Designing a minibinder against ribosomal protein bL21

The target is bL21, a protein of the bacterial large ribosomal subunit. The site considered here is a surface of beta strands and neighbouring loops.

Target sequence: MYAVIKSGGKQYRVSEGDFLKVEKLVGDKGDTVTFDEILMVSKEGAVKIGTPLVEGAKVIGEIMDQDRGPKVFIFKMKRRKGYRKKTGHRQDLTGLKIKEIVV

Starting binder, a helical design of 76 residues: GEEEEEENEAFFTILIEIIRELQSLARKGKESPKEGIKELKSLKKNVRAYAKRGDLSENIARSVIKQANKLIRRLQ

Backbone model:
Amino acid sequence: MYAVIKSGGKQYRVSEGDFLKVEKLVGDKGDTVTFDEILMVSKEGAVKIGTPLVEGAKVIGEIMDQDRGPKVFIFKMKRRKGYRKKTGHRQDLTGLKIKEIVV
Amino acid sequence: GEEEEEENEAFFTILIEIIRELQSLARKGKESPKEGIKELKSLKKNVRAYAKRGDLSENIARSVIKQANKLIRRLQ
């Protein structure tokens, strides 16, 4: 069972349990993402092709890798003064784990 | 896998082209039904050829052809 989704102007072939990199999505690591732009679904030998989208289908994923680490609390002044920033580890992609394909 | 990336890319390219063509013909066929039917028949031939070569799965090819036939009936 797999689906073809459209996200960020690109298309991806996904199966449940897959890990893939997609065009950057809004959200933090651990967030659930739902894709409703489904171009096709293949399930148990039955194939549905969208014209333009497969109605009633969605793909649920979880963000596993995101270069944005949102600030969760304010650090003490001494800690902020002595910390080193990590730079150059930016990605324009979001790492996803595909949790479920709903038809 | 990395080995499957190359295969998936060629298959995926063919699949996406077919889906986009179906969507385009579903829209444009309403304005030019005779041209739409001709192009849908050509799409069906291409899809069958892809499936014979193993460039497209038989299940996907069958579903695409089914959708093309539906569109042809609507345009006639």

All structures and outcomes here are computed predictions, not measurements. Each candidate carries mutations in the binder and is compared with the reference, the best design so far.

Problem: Weaker or stronger: the binder with phenylalanine in place of Ile16 and valine in place of Ile65?

Solution: Stronger, by prediction. The starting binder has no reliable placement on the target. Now Phe16, in the first helix, rests against target Val4, Gln11, Tyr12 and Arg13 and hydrogen-bonds with Gln11 through the backbone. Val65, in the third helix, makes no lasting contact. A broad ring plausibly suits this strand surface, though the mutations arrive together. Both are carried forward.

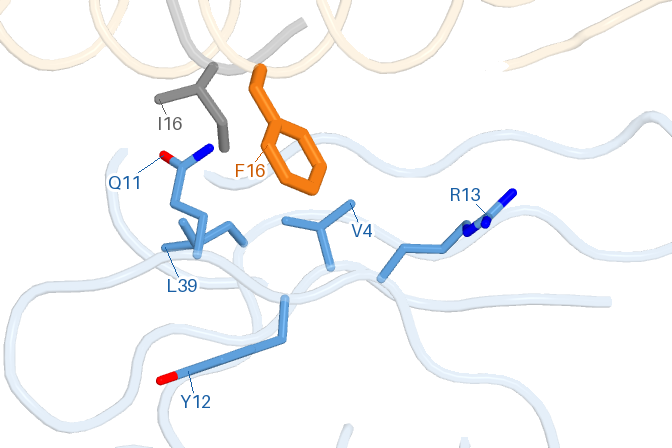
Phenylalanine in place of Ile16 by target Val4, Gln11, Tyr12 and Arg13, with the old side chain gray, the new one orange and target residues blue. Throughout, dashed lines are the polar contacts of just the one model drawn; the text follows the consensus of the predictions, so the two can differ.

Problem: How would you describe the impact of leucine in place of Phe16 on binding?

Solution: Negative, most likely, since the model no longer settles on a binding position. Leucine is hydrophobic too, but like the original isoleucine it lacks a flat ring, which suggests that size and shape matter here. Phe16 stays.

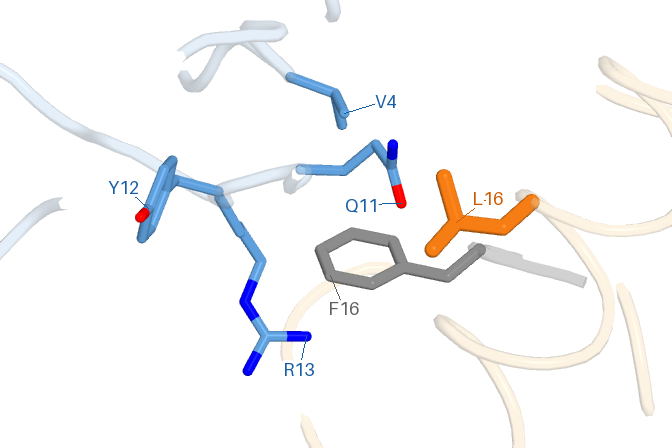
Leucine in place of Phe16, by target Val4, Gln11, Tyr12 and Arg13.

Problem: How do lysine in place of Phe12, arginine in place of Gln23 and glutamate in place of Gln67 alter the way the binder recognises the target?

Solution: Predicted recognition worsens sharply, and the placement becomes uncertain. In the reference, Phe12 lies against target Tyr2 and Arg13. Gln23 touches target Pro52 and hydrogen-bonds to the backbone of Gly50 and Pro52, while Gln67 meets target Ile49 and Thr51. Each mutation puts a charge at a neutral contact, and any could be responsible. The reference stands.

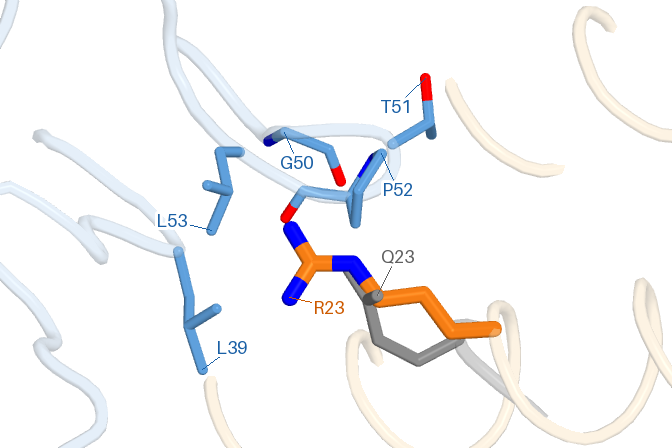
Arginine in place of Gln23, overlaid on the earlier pose near target Gly50, Thr51 and Pro52.

Problem: Good or bad for binding: alanine in place of Phe11?

Solution: Bad, the prediction says. The binder's Phe11 only grazes target Tyr2, and alanine makes no consistent contact. So small a loss hardly explains the result, though the ring might also support the binder's own fold. Phe11 is kept.

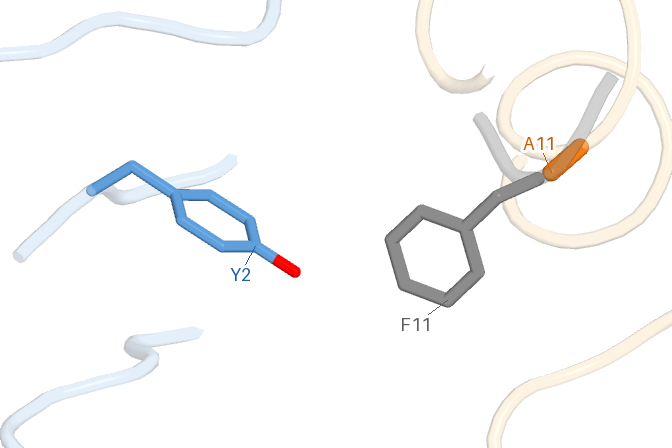
Alanine in place of Phe11, near target Tyr2.

Problem: What's the verdict on tyrosine in place of Ala26?

Solution: Favourable: modelled binding improves. Ala26, further along the first helix, has no stable contact, whereas tyrosine reaches Thr51 and Pro52 in a target loop. Aromatic rings often sit well against proline, and this added surface probably accounts for the gain. Tyr26 joins the reference.

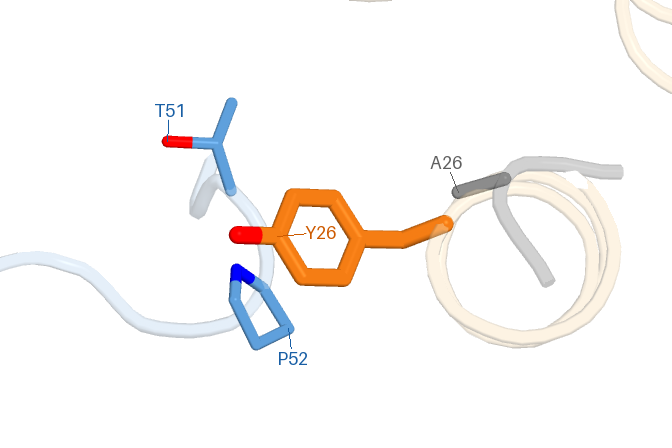
Tyrosine in place of Ala26, beside target Thr51 and Pro52.

Problem: Rank the candidate with arginine in place of both Glu7 and Lys52 against the reference: which is predicted to bind more strongly?

Solution: Neither; they look about equivalent. Position 7 in the binder's first helix and position 52 in its second make no persistent target contact before or after. Elsewhere, Arg20 comes to rest on target Gln11, without evident benefit. The reference is unchanged.

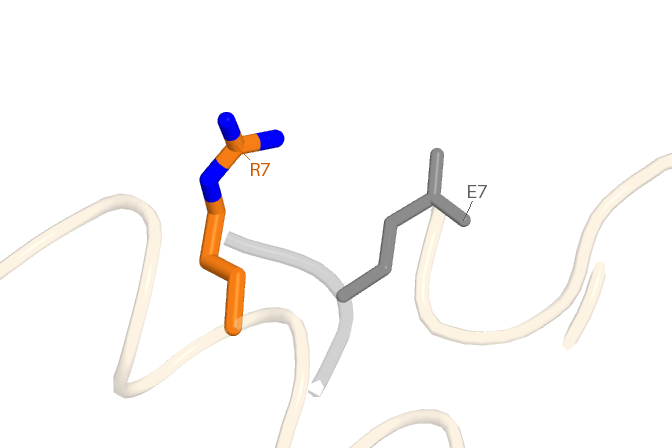
Arginine in place of Glu7, with the old binder overlaid on the new pose and no target residue near enough to draw.

Problem: Weaker or stronger: the binder with arginine in place of Glu7, leucine in place of Phe12 and phenylalanine in place of Val64?

Solution: Stronger, according to the model. Arg7 now lies against target Arg13, despite their like charges. Leu12 keeps the contact with Arg13 but gives up target Tyr2, and Phe64 meets target Ile49 as valine did. Ile60 loses its contact with target Val47, and Ser63 its hydrogen bond to that residue's backbone. Arginines can stack, and a larger side chain may cover Ile49 better, but no one mutation can be credited. All three are carried forward.

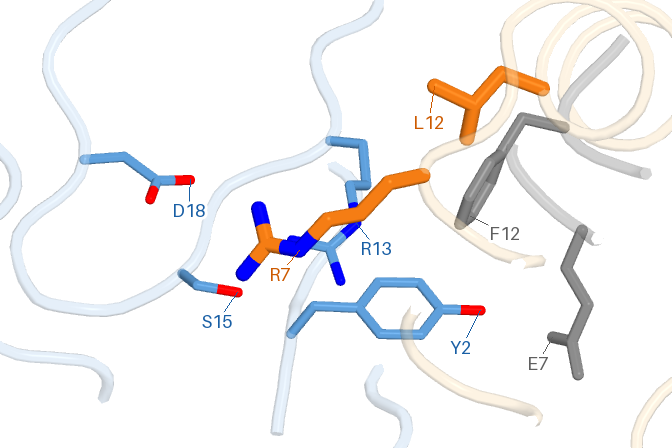
Leucine in place of Phe12 and arginine in place of Glu7, near target Tyr2, Arg13, Ser15 and Asp18.

Problem: How would you describe the impact on binding of histidine in place of Arg7, lysine in place of Arg20 and serine in place of Leu22?

Solution: Strongly negative, most likely, with no dependable pose predicted. In the reference, Arg7 leans on target Arg13, while Arg20 and Leu22 just brush target Gln11 and Ile49, respectively. Serine may also weaken the helix and its hydrophobic packing, but the causes cannot be separated. None is adopted.

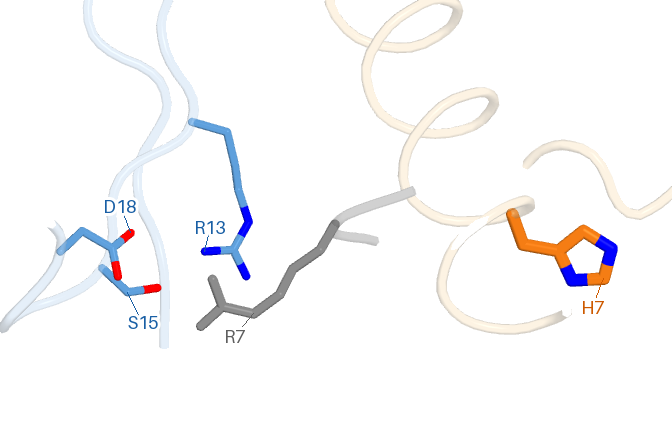
Histidine in place of Arg7, overlaid on the earlier pose near target Arg13, Ser15 and Asp18.

Problem: How does phenylalanine in place of Arg7 alter the way the binder recognises the target?

Solution: Recognition is predicted to worsen. The ring removes the pairing of like charges, yet it fails to hold contact with target Arg13 or any other target residue. Arginine's long, flexible side chain may be worth more here than the repulsion costs. Arg7 remains.

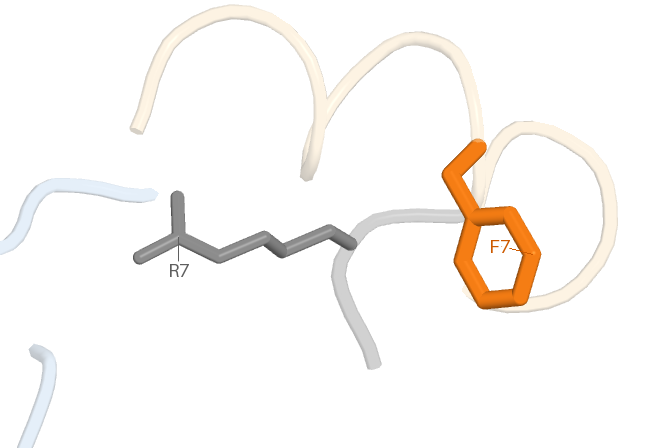
Phenylalanine in place of Arg7, with the old binder overlaid on the new pose and no target residue in drawing range.

Problem: Good or bad for binding: phenylalanine in place of Leu15, with histidine in place of both Arg20 and Tyr26?

Solution: Very bad, by prediction, and the binder loses its defined position. Previously Leu15 sits on target Met40, Arg20 skims target Gln11, and Tyr26 covers target Thr51 and Pro52. Phenylalanine might crowd Met40, or the smaller, more polar histidine might cover the loop poorly. The reference holds.

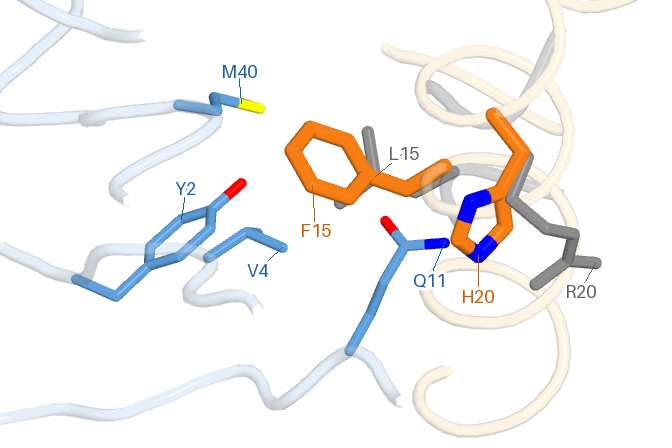
Phenylalanine in place of Leu15 and histidine in place of Arg20, overlaid on the earlier pose near target Tyr2, Val4, Gln11 and Met40.

Problem: What's the verdict on asparagine in place of Arg7 and valine in place of Phe64?

Solution: Unfavourable, with weaker predicted binding. Asn7 trades packing against target Arg13 for a hydrogen bond to it. Val64 still touches target Ile49, and Ile60 regains target Val47. Both new side chains are smaller, so lost surface may outweigh the added contacts at either position. Arg7 and Phe64 stay.

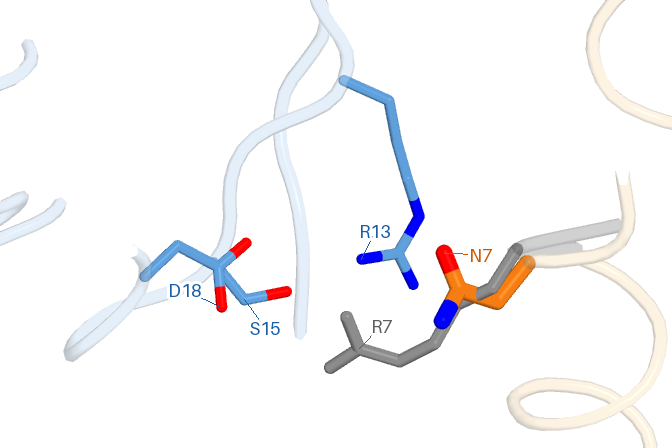
Asparagine in place of Arg7, near target Arg13, Ser15 and Asp18.

Problem: Rank the candidate with tryptophan in place of Glu6 and asparagine in place of Phe64 against the reference: which binds more strongly?

Solution: The reference, by a wide predicted margin; the candidate finds no convincing pose. Glu6 both touches and hydrogen-bonds to target Tyr2, a role that bulky tryptophan may be unable to fill. Asparagine, meanwhile, is a polar substitute for the ring against hydrophobic target Ile49. Either could do the damage, and both are dropped.

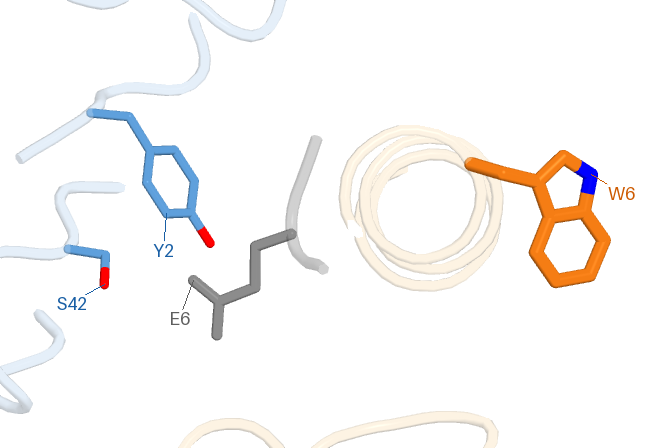
Tryptophan in place of Glu6, overlaid on the earlier pose near target Tyr2 and Ser42.

Problem: Weaker or stronger: the binder with lysine in place of Gln67?

Solution: Much weaker, in the prediction. Lysine keeps glutamine's packing against target Ile49 and adds hydrogen bonds to that residue's backbone and to target Thr51. Asn59 also gains contact with target Gly45. These contacts do not explain the drop, though holding a charge beside a hydrophobic residue may be costly. Gln67 is retained.

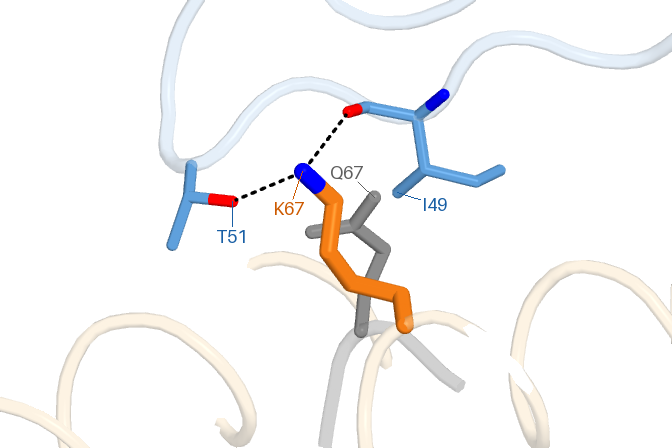
Lysine in place of Gln67, beside target Ile49 and Thr51.

Problem: How would you describe the impact on binding of lysine in place of Glu6, with phenylalanine in place of both Leu12 and Ile60?

Solution: Very negative, most likely, going by the model. Lys6 loses glutamate's hydrogen bond and packing with target Tyr2. Phe12 touches Tyr2 as well as target Arg13, Phe60 extends from target Met40 to Ile49, and Ser63 recovers its bond to the target's Val47 backbone. However, Phe16 loses its packing on target Gln11, and Gln67 on Ile49. The added bulk may shift the helices, though the change at position 6 could matter as much. The reference stays.

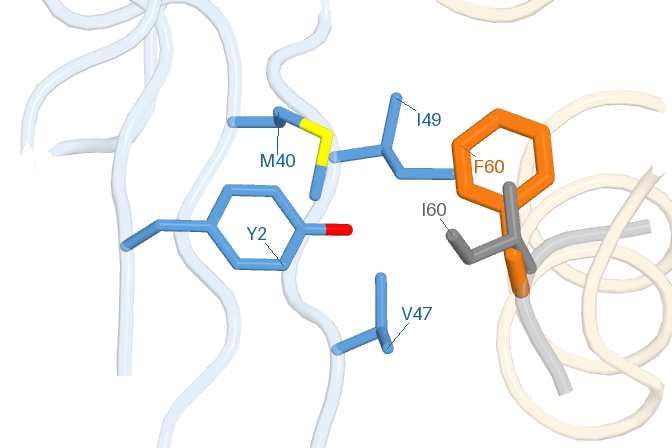
Phenylalanine in place of Ile60, among target Tyr2, Met40, Val47 and Ile49.

Problem: How does lysine in place of Leu15 alter the way the binder recognises the target?

Solution: Computed recognition worsens greatly, leaving no trustworthy placement. Leucine offers target Met40 a nonpolar partner, whereas lysine would probably have to bury a charge there. Leu15 is kept.

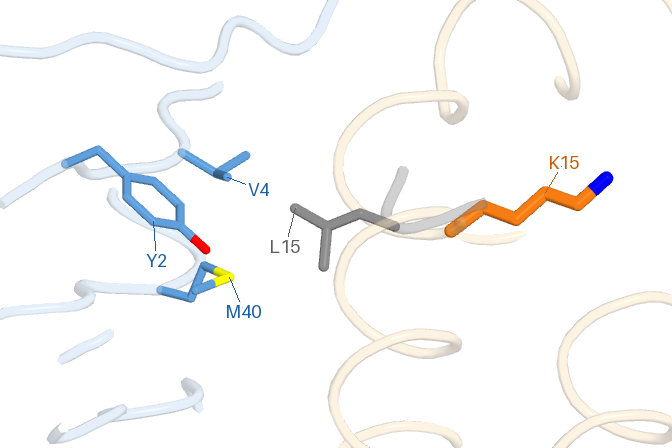
Lysine in place of Leu15, overlaid on the earlier pose near target Tyr2, Val4 and Met40.

Problem: Good or bad for binding: alanine in place of Ser63?

Solution: Good, as modelled. Both side chains nestle against target Val47 and Ile49. Serine has no hydrogen bond to the target in the reference, so removing its hydroxyl probably suits these hydrophobic neighbours, and alanine also favours a helix. Ala63 is carried forward.

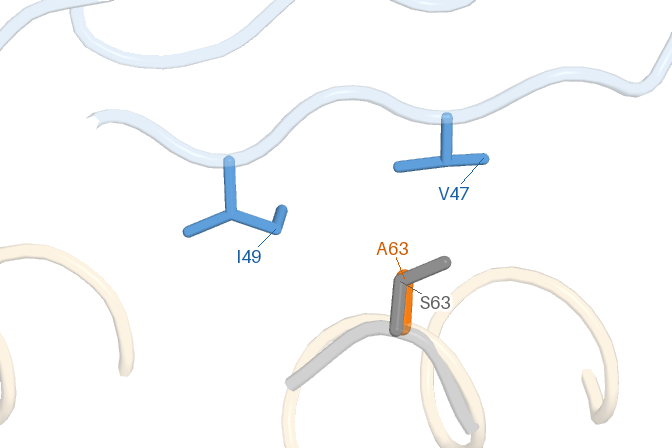
Alanine in place of Ser63, against target Val47 and Ile49.

This candidate is the best overall, with a confidently modelled interface and far better predicted binding than the start. It carries Arg7, Leu12, Phe16, Tyr26, Ala63, Phe64 and Val65.

Final sequence: GEEEEERNEAFLTILFEIIRELQSLYRKGKESPKEGIKELKSLKKNVRAYAKRGDLSENIARAFVKQANKLIRRLQ

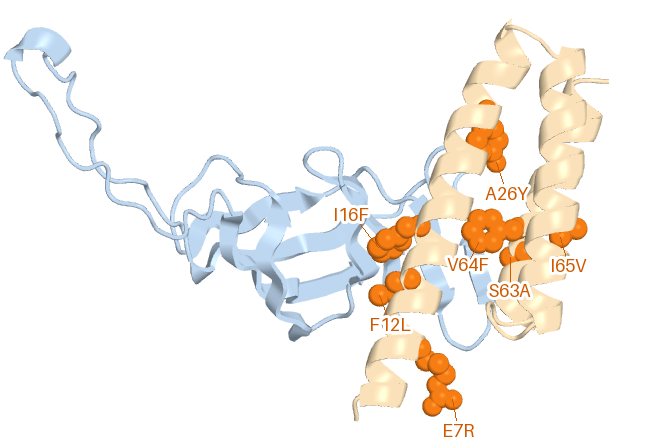
The whole final complex, with the target pale blue, the binder pale orange and side chains that differ from the start as orange spheres.

For this target, the predictions favour a largely hydrophobic face on the binder's first and third helices. On the first, they favour an aromatic ring at position 16, over target Val4, Gln11, Tyr12 and Arg13, and another at 26, against the target's Gly50 to Pro52 loop. Leu15 supplies a nonpolar partner for target Met40. Alongside, Leu12 meets target Arg13, and Ile19, never varied, meets target Val4, Gln11, Leu39 and Met40.

On the third helix, they favour a small nonpolar residue at 63, against target Val47 and Ile49. Ile60 rests on target Met40 and Phe64 on Ile49, though neither is tested alone. Neutral polar side chains complete the interface, with Gln23, Tyr26, Asn59 and Gln67 hydrogen-bonding to the target backbone at Pro52, Gly50, Gly45 and Ile49, respectively.

The predictions argue against lysine at 15 or 67, leucine at 16, alanine at 11 and phenylalanine at 7. They also caution against judging a mutation by its new hydrogen bonds alone, since a candidate can gain them and still fare worse.